The starting design is a 121-residue nanobody that sits against a YCII-related domain-containing protein. Its CDR3 loop lies between a helix and the neighbouring strands of the target, while CDR1, CDR2 and part of the framework cover the C-terminal end of that helix.

Target sequence: MQYALLIYGDEKAWEARDEQDRKATMEAHAKYAGLLQSRGAMLGGKELTNSSTATTVRNSGDVGVTDGPYAETAEQLGGFYLIEAPDLDAAIELAKQLPEPIVEVRPIVDNPEM

Starting nanobody: QVQLVESGGALVQPGGSLRLSCAASGFTFSSVESRWYRQAPGKEREWVAYINSDGGITSYEDSVKGRFTISRDDARNTVYLQMNSLKPEDTAVYYCAKLDQVEPFDFRTSWGQGTQVTVSS

The two are predicted to dock like this:
């Protein structure tokens, strides 16, 4: 079963990281990815740019295009891991080890075709 | 330029053994974790085995535990997969893989081209 681990955070805190903090963050995520790999759980990970680079398109009725993220919240989606786990409890245990403060565990729709 | 080249795939009888090799170049091999995957016809690619950068931690998919052994030779920039007690279900193209980190949690997998293992009488 596949899960998305959605990473949310305070973008000001992320941007305030100096070179040493960024190196430590790189190393912490490399170690986390190693944990995922050692369990065959690693499917991928992507980091998004700052929400100030987002564009929101609304397709209901007339098409609307606005600068910025859909939701203007204190914590913004910064990226995600995609993982394989046997069940939600296992996915949550993996999420608890992720080196970011806010992680949303979301089951991915299973498509049994093929 | 990262390159991974698998070799050692062959046709073998059930119960037989093979050793696969993955020759790596274009990066510092001794600092990198490695994995083997396999893909049977009509199936998704599946994880088989993992070895960490110093070789102290290994792990295996359940169906191959006790039969397959991953190892590394840092002097030769090579990862091995020793496959014993081979079964027809092990028939697949075998790939080695390296995970590259581009940003703190932005990862990219480098794959070899694969080597065919066929287990049949």
């Amino acid at each position: 079963m596949q899960y998305a681990l959605l990473i949310y955070g305070d973008e000001k805190a992320w941007e305030a990281r100096d070179e040493q903090d960024r190196k430590a963050t790189m190393e912490a995520h490399a170690k986390y990815a190693g944990l995922l790999q050692s369990r065959g759980a690693m499917l991928g990970g992507k980091e998004l740019t700052n929400s100030s680079t987002a564009t929101t398109v609304r397709n209901s009725g007339d098409v609307g295009v606005t600068d910025g993220p859909y939701a203007e919240t204190a914590e913004q989606l910064g990226g995600f891991y995609l993982i394989e786990a046997p069940d939600l409890d296992a996915a949550i245990e993996l999420a608890k080890q992720l080196p970011e403060p806010i992680v949303e565990v979301r089951p991915i729709v299973d498509n049994p075709e093929m | 330029q990262v390159q991974l080249v698998e070799s050692g795939g062959a046709l073998v009888q059930p119960g037989g053994s093979l050793r696969l090799s993955c020759a790596a170049s274009g990066f510092t091999f001794s600092s990198v974790e490695s994995r083997w995957y396999r893909q049977a016809p009509g199936k998704e690619r599946e994880w088989v085995a993992y070895i960490n950068s110093d070789g102290g931690i290994t792990s295996y998919e359940d169906s191959v535990k006790g039969r397959f052994t991953i190892s590394r030779d840092d002097a030769r920039n090579t990862v091995y997969l020793q496959m014993n007690s081979l079964k027809p279900e092990d028939t697949a193209v075998y790939y080695c893989a390296k995970l590259d980190q581009v940003e703190p949690f932005d990862f990219r997998t480098s794959w070899g081209q694969g080597t065919q293992v066929t287990v049949s009488s």

Residues are numbered sequentially along each chain, not by an antibody scheme. In CDR3, Phe105 and Phe107 rest on target residues including His29 and Tyr81, and their backbones pair with the strand at Gly45 and Lys46. Binder Glu33, Arg35, Tyr50 and Leu99 gather around target Gln37. All structures and binding effects described here are computed and have yet to be tested by experiment.

The first step, E33R, lowers computed binding. Binder Glu33 in CDR1 hydrogen-bonds to target Gln37, whereas arginine only lies against Gly34 and Gln37, and binder Phe105 also loses its packing against target Lys46. The lost bond may matter less than the arrival of a long, positive side chain near the binder's own Arg35. The starting design remains the reference, the best design so far, on which each step is built.

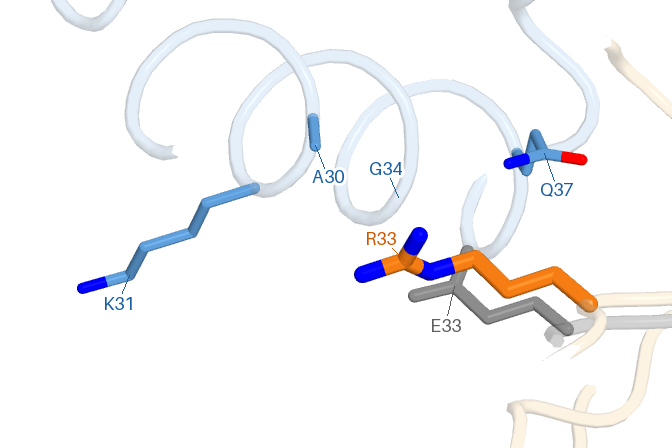
E33R beside target Gly34 and Gln37, with the old side chain in gray, the new one in orange and target residues in blue. Each close-up shows one of several predicted models, with close polar atoms joined by dashes; the text goes by what most predictions agree on, which may be fewer bonds.

P104N brings a predicted gain. In CDR3, Pro104 rests against Thr25, Met26 and His29 of the target helix. Asparagine still touches Thr25 and His29, but adds hydrogen bonds from its side chain to the Met26 backbone and from its own backbone to target Glu47. Proline has no hydrogen to donate, so these links plausibly explain the gain, outweighing a lost contact between binder Phe107 and target His29. Asn104 enters the reference.

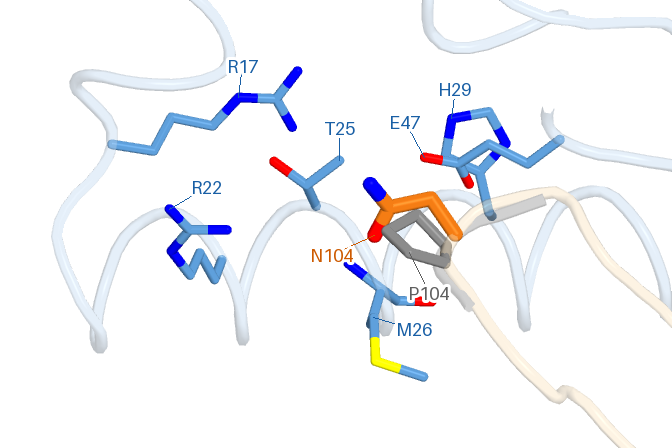
P104N among target Thr25, Met26, His29 and Glu47.

With S59L+Q101G, computed binding drops sharply. In the reference, binder Ser59 in CDR2 hydrogen-bonds to the backbone of target Ser38, and binder Gln101 does the same at Met26 while touching Met26 and Ala30. The variant cannot be placed reliably on the target, so its contacts are unknown. Neither replacement can make such a side-chain bond, but their separate costs are unresolved.

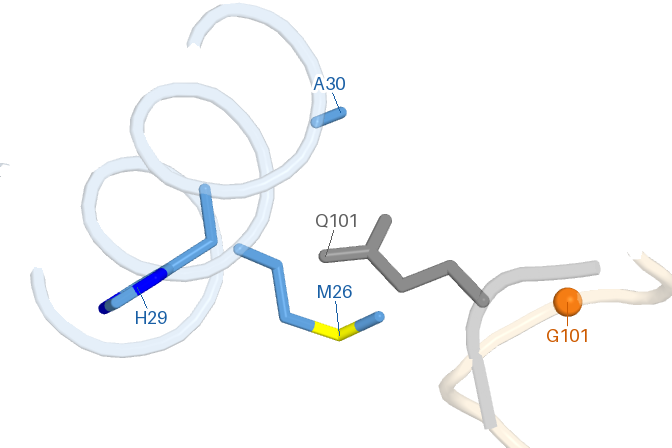
Q101G, overlaid on the reference pose, near target Met26, His29 and Ala30.

D106N leaves computed binding essentially unchanged. Binder Asp106 forms a salt bridge with target Lys46 and lies against both Lys46 and Glu47; the neutral asparagine retains only the packing with Lys46. The charge pair therefore seems to add little overall, perhaps because acidic Glu47 is also close. The reference keeps Asp106.

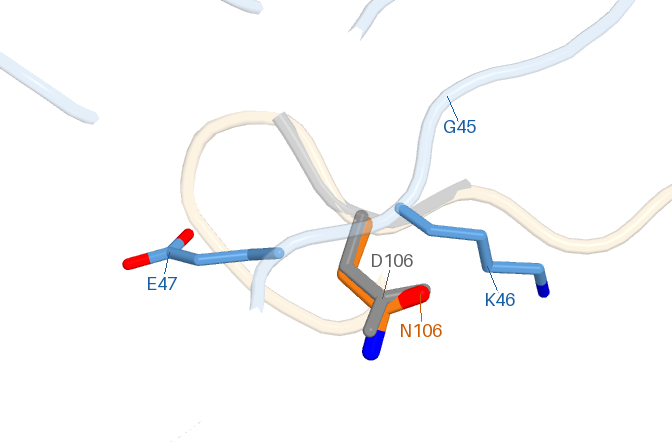
D106N alongside target Gly45, Lys46 and Glu47.

The pair E33D+N104P gives a predicted loss. The shorter Asp33 only grazes target Gly34 and Gln37, without the glutamate's hydrogen bond. Restoring proline removes the bonds to target Met26 and Glu47, although binder Phe107 regains its contact with His29. Since this reverses an earlier gain, proline could account for the loss by itself, leaving the effect of Asp33 uncertain.

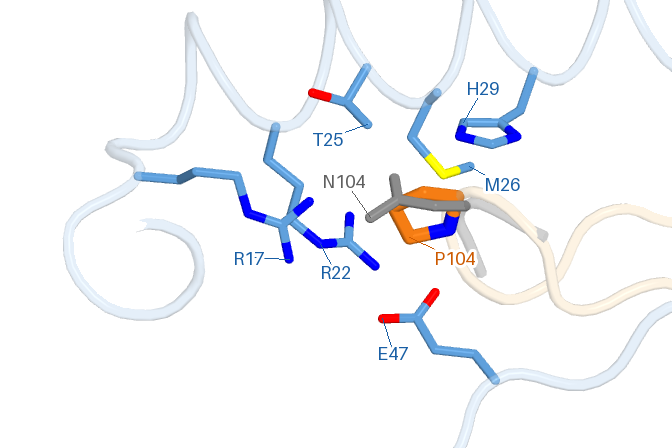
N104P with target Thr25, Met26, His29 and Glu47.

R35G, made alone, causes a large predicted loss. Binder Arg35 both lies along target Gln37 and hydrogen-bonds to it. Glycine has no side chain for either role, and no dependable model of the complex emerges. The arginine's reach and hydrogen-bond donors appear important here, though it may also support the nanobody's own structure.

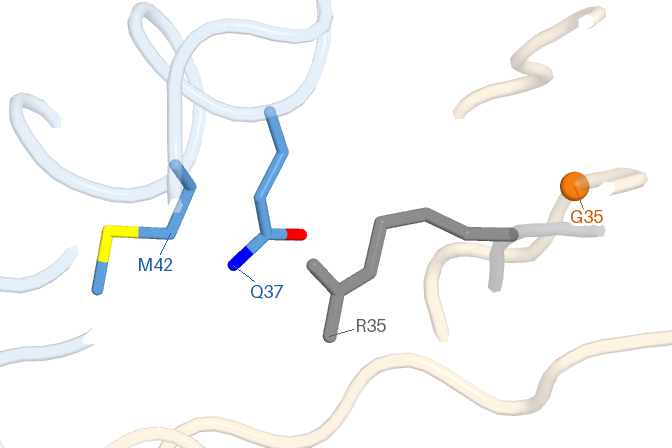
R35G facing target Gln37 and Met42.

Computed binding goes down with E33Q+N104V. Binder Gln33 preserves the hydrogen bond to target Gln37. Val104 touches target Thr25, Met26 and His29 and keeps its backbone bond to Glu47, but its nonpolar side chain cannot bond to the Met26 backbone as asparagine does. That missing link is a reasonable explanation, although the mutations are not tested apart.

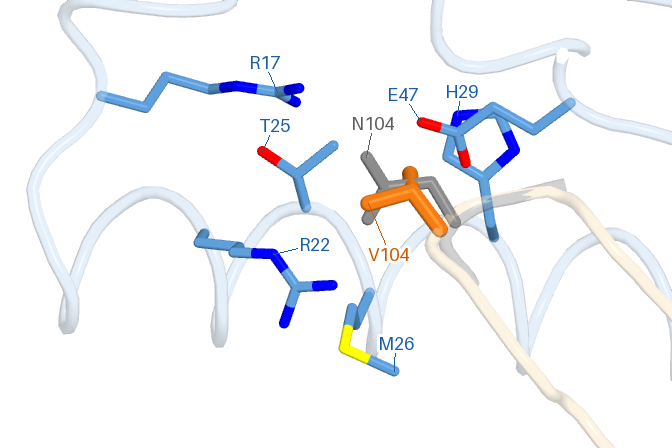
N104V next to target Thr25, Met26, His29 and Glu47.

V102L+N104W raises computed binding. Binder Val102 has no consistent contact with the target, and leucine merely brushes Met26. Trp104 gives up the asparagine's His29 contact and Met26 hydrogen bond, but spreads across target Trp14, Arg17, Arg22, Thr25 and Met26, bonds to the Arg22 backbone and retains the backbone link to Glu47. Binder Phe105 and Asp106 no longer pack against target Lys46. An indole combines a broad surface with a hydrogen-bond donor, which probably suits this patch, though a contribution from Leu102 cannot be excluded. Both mutations are carried forward.

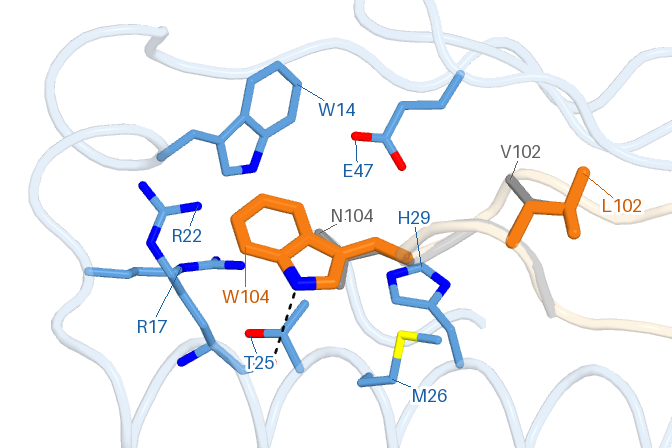
V102L+N104W with target Trp14, Arg17, Arg22, Thr25 and Met26.

A large predicted loss follows R35Y+D106Y. The mutations replace the binder arginine that engages target Gln37 and the aspartate that pairs with Lys46, and the variant has no trustworthy bound arrangement. The earlier single mutations suggest that Arg35 is the more sensitive residue, but tolerance of asparagine at 106 says little about a bulky tyrosine.

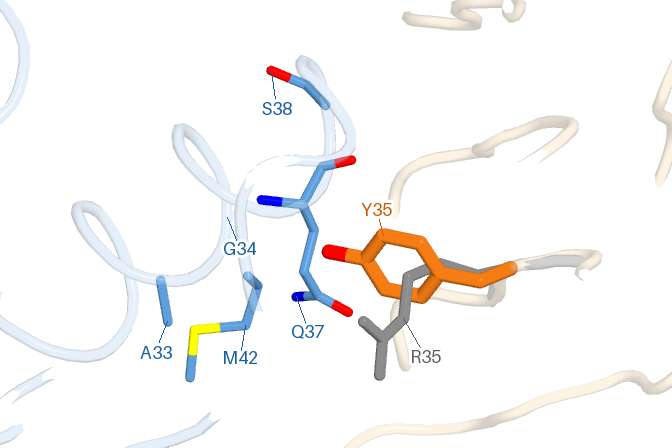
R35Y, superimposed on the reference pose, near target Gly34, Gln37, Ser38 and Met42.

L99Q+W104L sends computed binding far down. Binder Leu99 sits against target Gln37 and Met42, and Trp104 covers the patch around Arg22. The new side chains cannot be located with confidence. Glutamine would bring polarity to a hydrophobic contact, while leucine would lack the indole's breadth and donor, so either could be responsible.

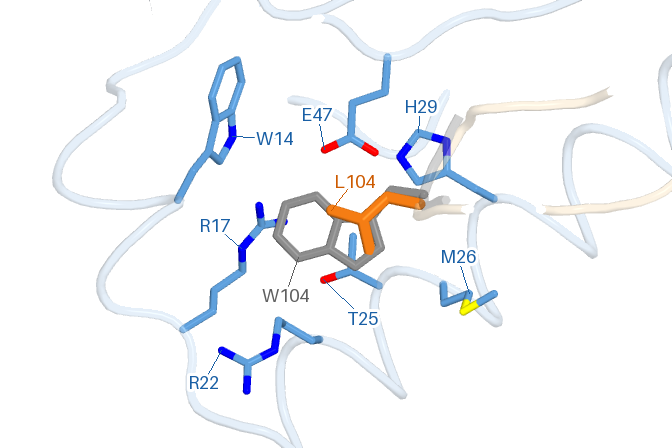
W104L amid target Trp14, Arg17, Arg22, Thr25 and Met26.

For W104H+F105L, the predicted loss is again large. Binder His104 keeps the hydrogen bonds to target Arg22 and Glu47 but no longer packs against Trp14, Arg17 or Arg22. Leu105 keeps the phenylalanine's backbone bonds and most of its neighbours, losing target Gly78 and gaining packing with Lys46 and Phe80. Because the hydrogen bonds survive, the result suggests that the size and shape of one or both original rings matter.

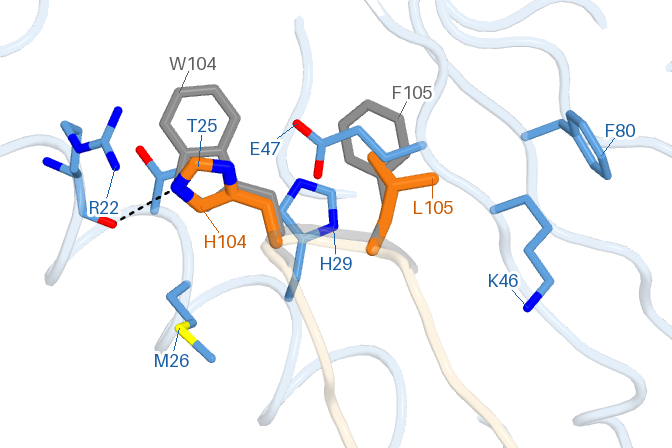
W104H+F105L with target Arg22, Met26, His29, Lys46, Glu47 and Phe80.

Computed binding falls steeply with S59F+W104Y, and the model settles on no reliable placement. Phenylalanine cannot reproduce the bond from binder Ser59 to the target Ser38 backbone, and it needs much more room. Tyrosine remains aromatic but presents its donor in a different position from that of Trp104. The pairing does not reveal whether tyrosine alone would be tolerated.

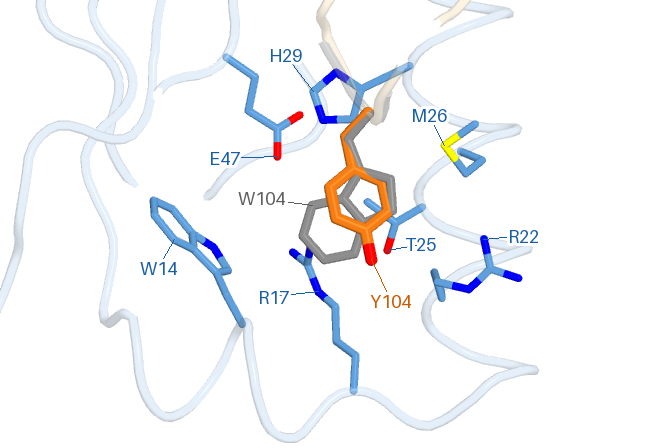
W104Y near target Trp14, Arg17, Arg22, Thr25 and Met26.

S59A+F105I also produces a large predicted loss, with the geometry of the complex left uncertain. Alanine removes the hydroxyl that bonds to target Ser38, this time without adding bulk. Isoleucine puts a branched side chain where the flat ring of binder Phe105 meets target Ile7, His29, Gly78, Gly79 and Tyr81. Both changes could plausibly do harm.

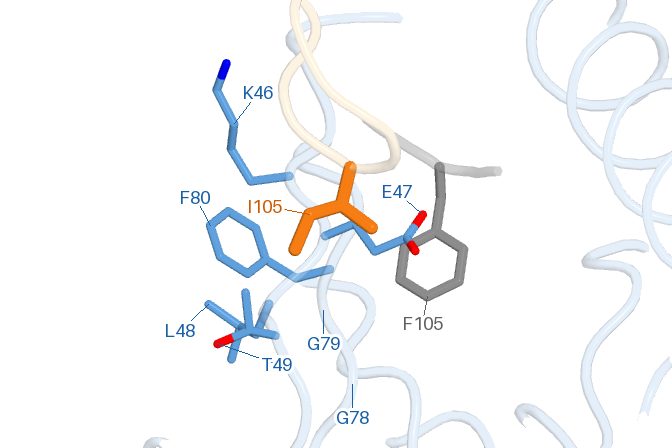
F105I, laid onto the reference pose, beside target Lys46, Glu47, Gly78, Gly79 and Phe80.

The single mutation L99Y greatly reduces computed binding. At the base of CDR3, Leu99 fits against target Gln37 and Met42. No credible pose is available to show what tyrosine does there, but one reading is that the space suits a medium aliphatic side chain and cannot take a longer, rigid ring with a polar tip.

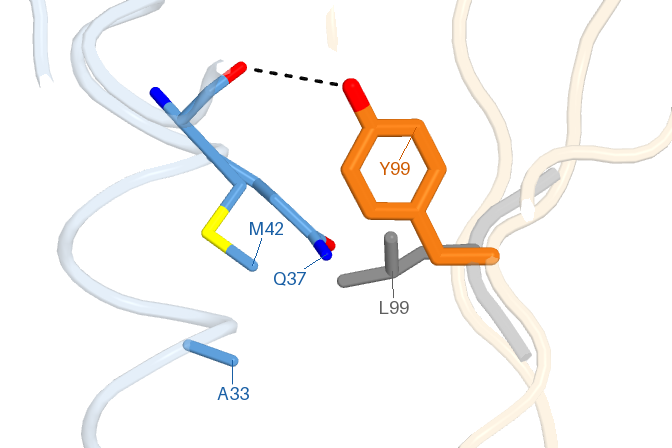
L99Y opposite target Ala33, Gln37 and Met42.

On its own, F105L gives a large predicted loss. Leucine still pairs with the backbone of target Lys46 and gains packing with Lys46 and Phe80, but loses His29, Gly78 and the backbone bond to Glu47. Binder Trp104 shifts too, leaving target Trp14 and Arg17 and its bond to Arg22 in favour of His29 and Glu47. The phenyl ring thus appears both to fill its own site and to position its neighbour. This mutation could be enough to explain the loss with W104H+F105L.

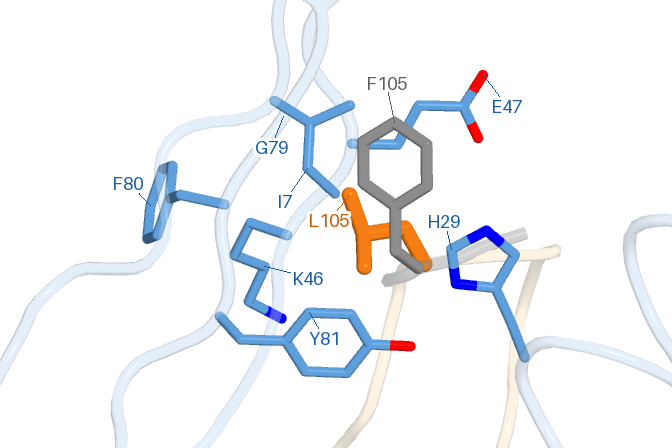
F105L surrounded by target Ile7, His29, Lys46, Glu47, Phe80 and Tyr81.

With E33D+E103G, computed binding goes up. Binder Asp33 again gives up the hydrogen bond to target Gln37 and makes only glancing contact there. Binder Glu103, which forms a salt bridge with target Arg22 in the starting design, lacks that partner in the reference and lies against the like-charged Glu47. Glycine scarcely meets Met26 and Glu47, and it removes this close approach of negative charges. Relief of repulsion is a plausible cause, perhaps helped by greater backbone freedom, but neither mutation is isolated. Both are kept.

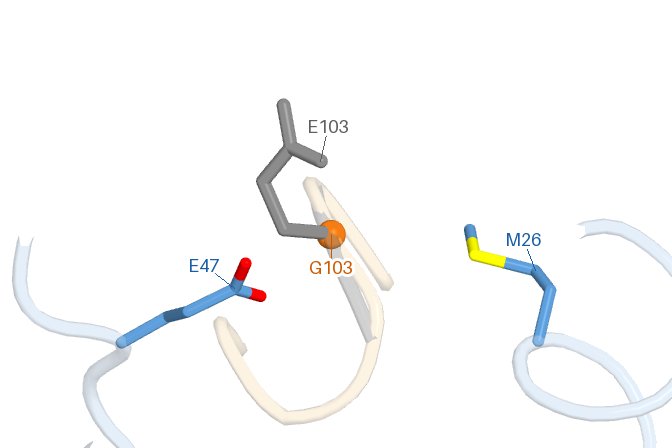
E103G beside target Met26 and Glu47.

The best design overall thus carries E33D+V102L+E103G+P104W relative to the start. Its computed binding is far better than that of the starting nanobody, and its interface is modelled with confidence.

Final nanobody: QVQLVESGGALVQPGGSLRLSCAASGFTFSSVDSRWYRQAPGKEREWVAYINSDGGITSYEDSVKGRFTISRDDARNTVYLQMNSLKPEDTAVYYCAKLDQLGWFDFRTSWGQGTQVTVSS

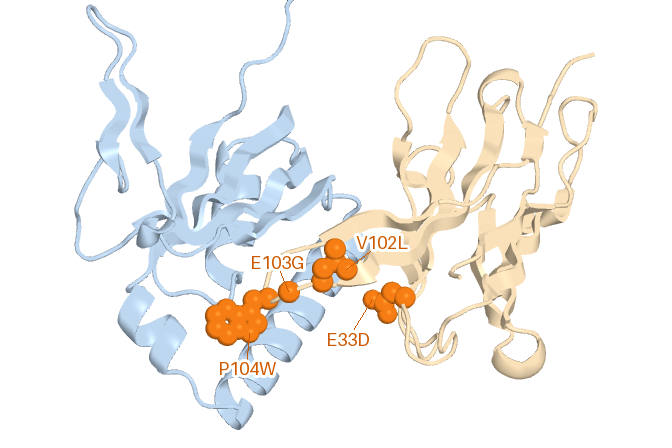
The whole final complex, with the target in pale blue, the binder in pale orange and the side chains that differ from the start as orange spheres.

Against this target, the predictions favour a CDR3 that pairs its backbone with the Gly45 to Glu47 strand and presents large aromatic side chains. Binder position 105 prefers phenylalanine, lying against target Ile7, His29, Gly78, Gly79 and Tyr81. Position 104 does best with a side chain that can donate a hydrogen bond to the helix backbone, and tryptophan, introduced together with Leu102, also reaches target Trp14 and Arg17. Around target Gln37 and Met42, the favoured binder residues are a long, hydrogen-bonding Arg35 and a compact, hydrophobic Leu99.

Binder Ser59 and Gln101 bond to the target backbone and seem worth preserving, although they are changed only alongside other mutations. Binder Trp47, Tyr50 and Phe107 supply further contacts but are never varied. By contrast, the charge at binder position 106 and the hydrogen bond from position 33 appear dispensable. The predictions argue against arginine at 33, glycine at 35, tyrosine at 99, proline at 104 and an aliphatic replacement for Phe105, and, more tentatively, against an acidic side chain at 103 beside target Glu47.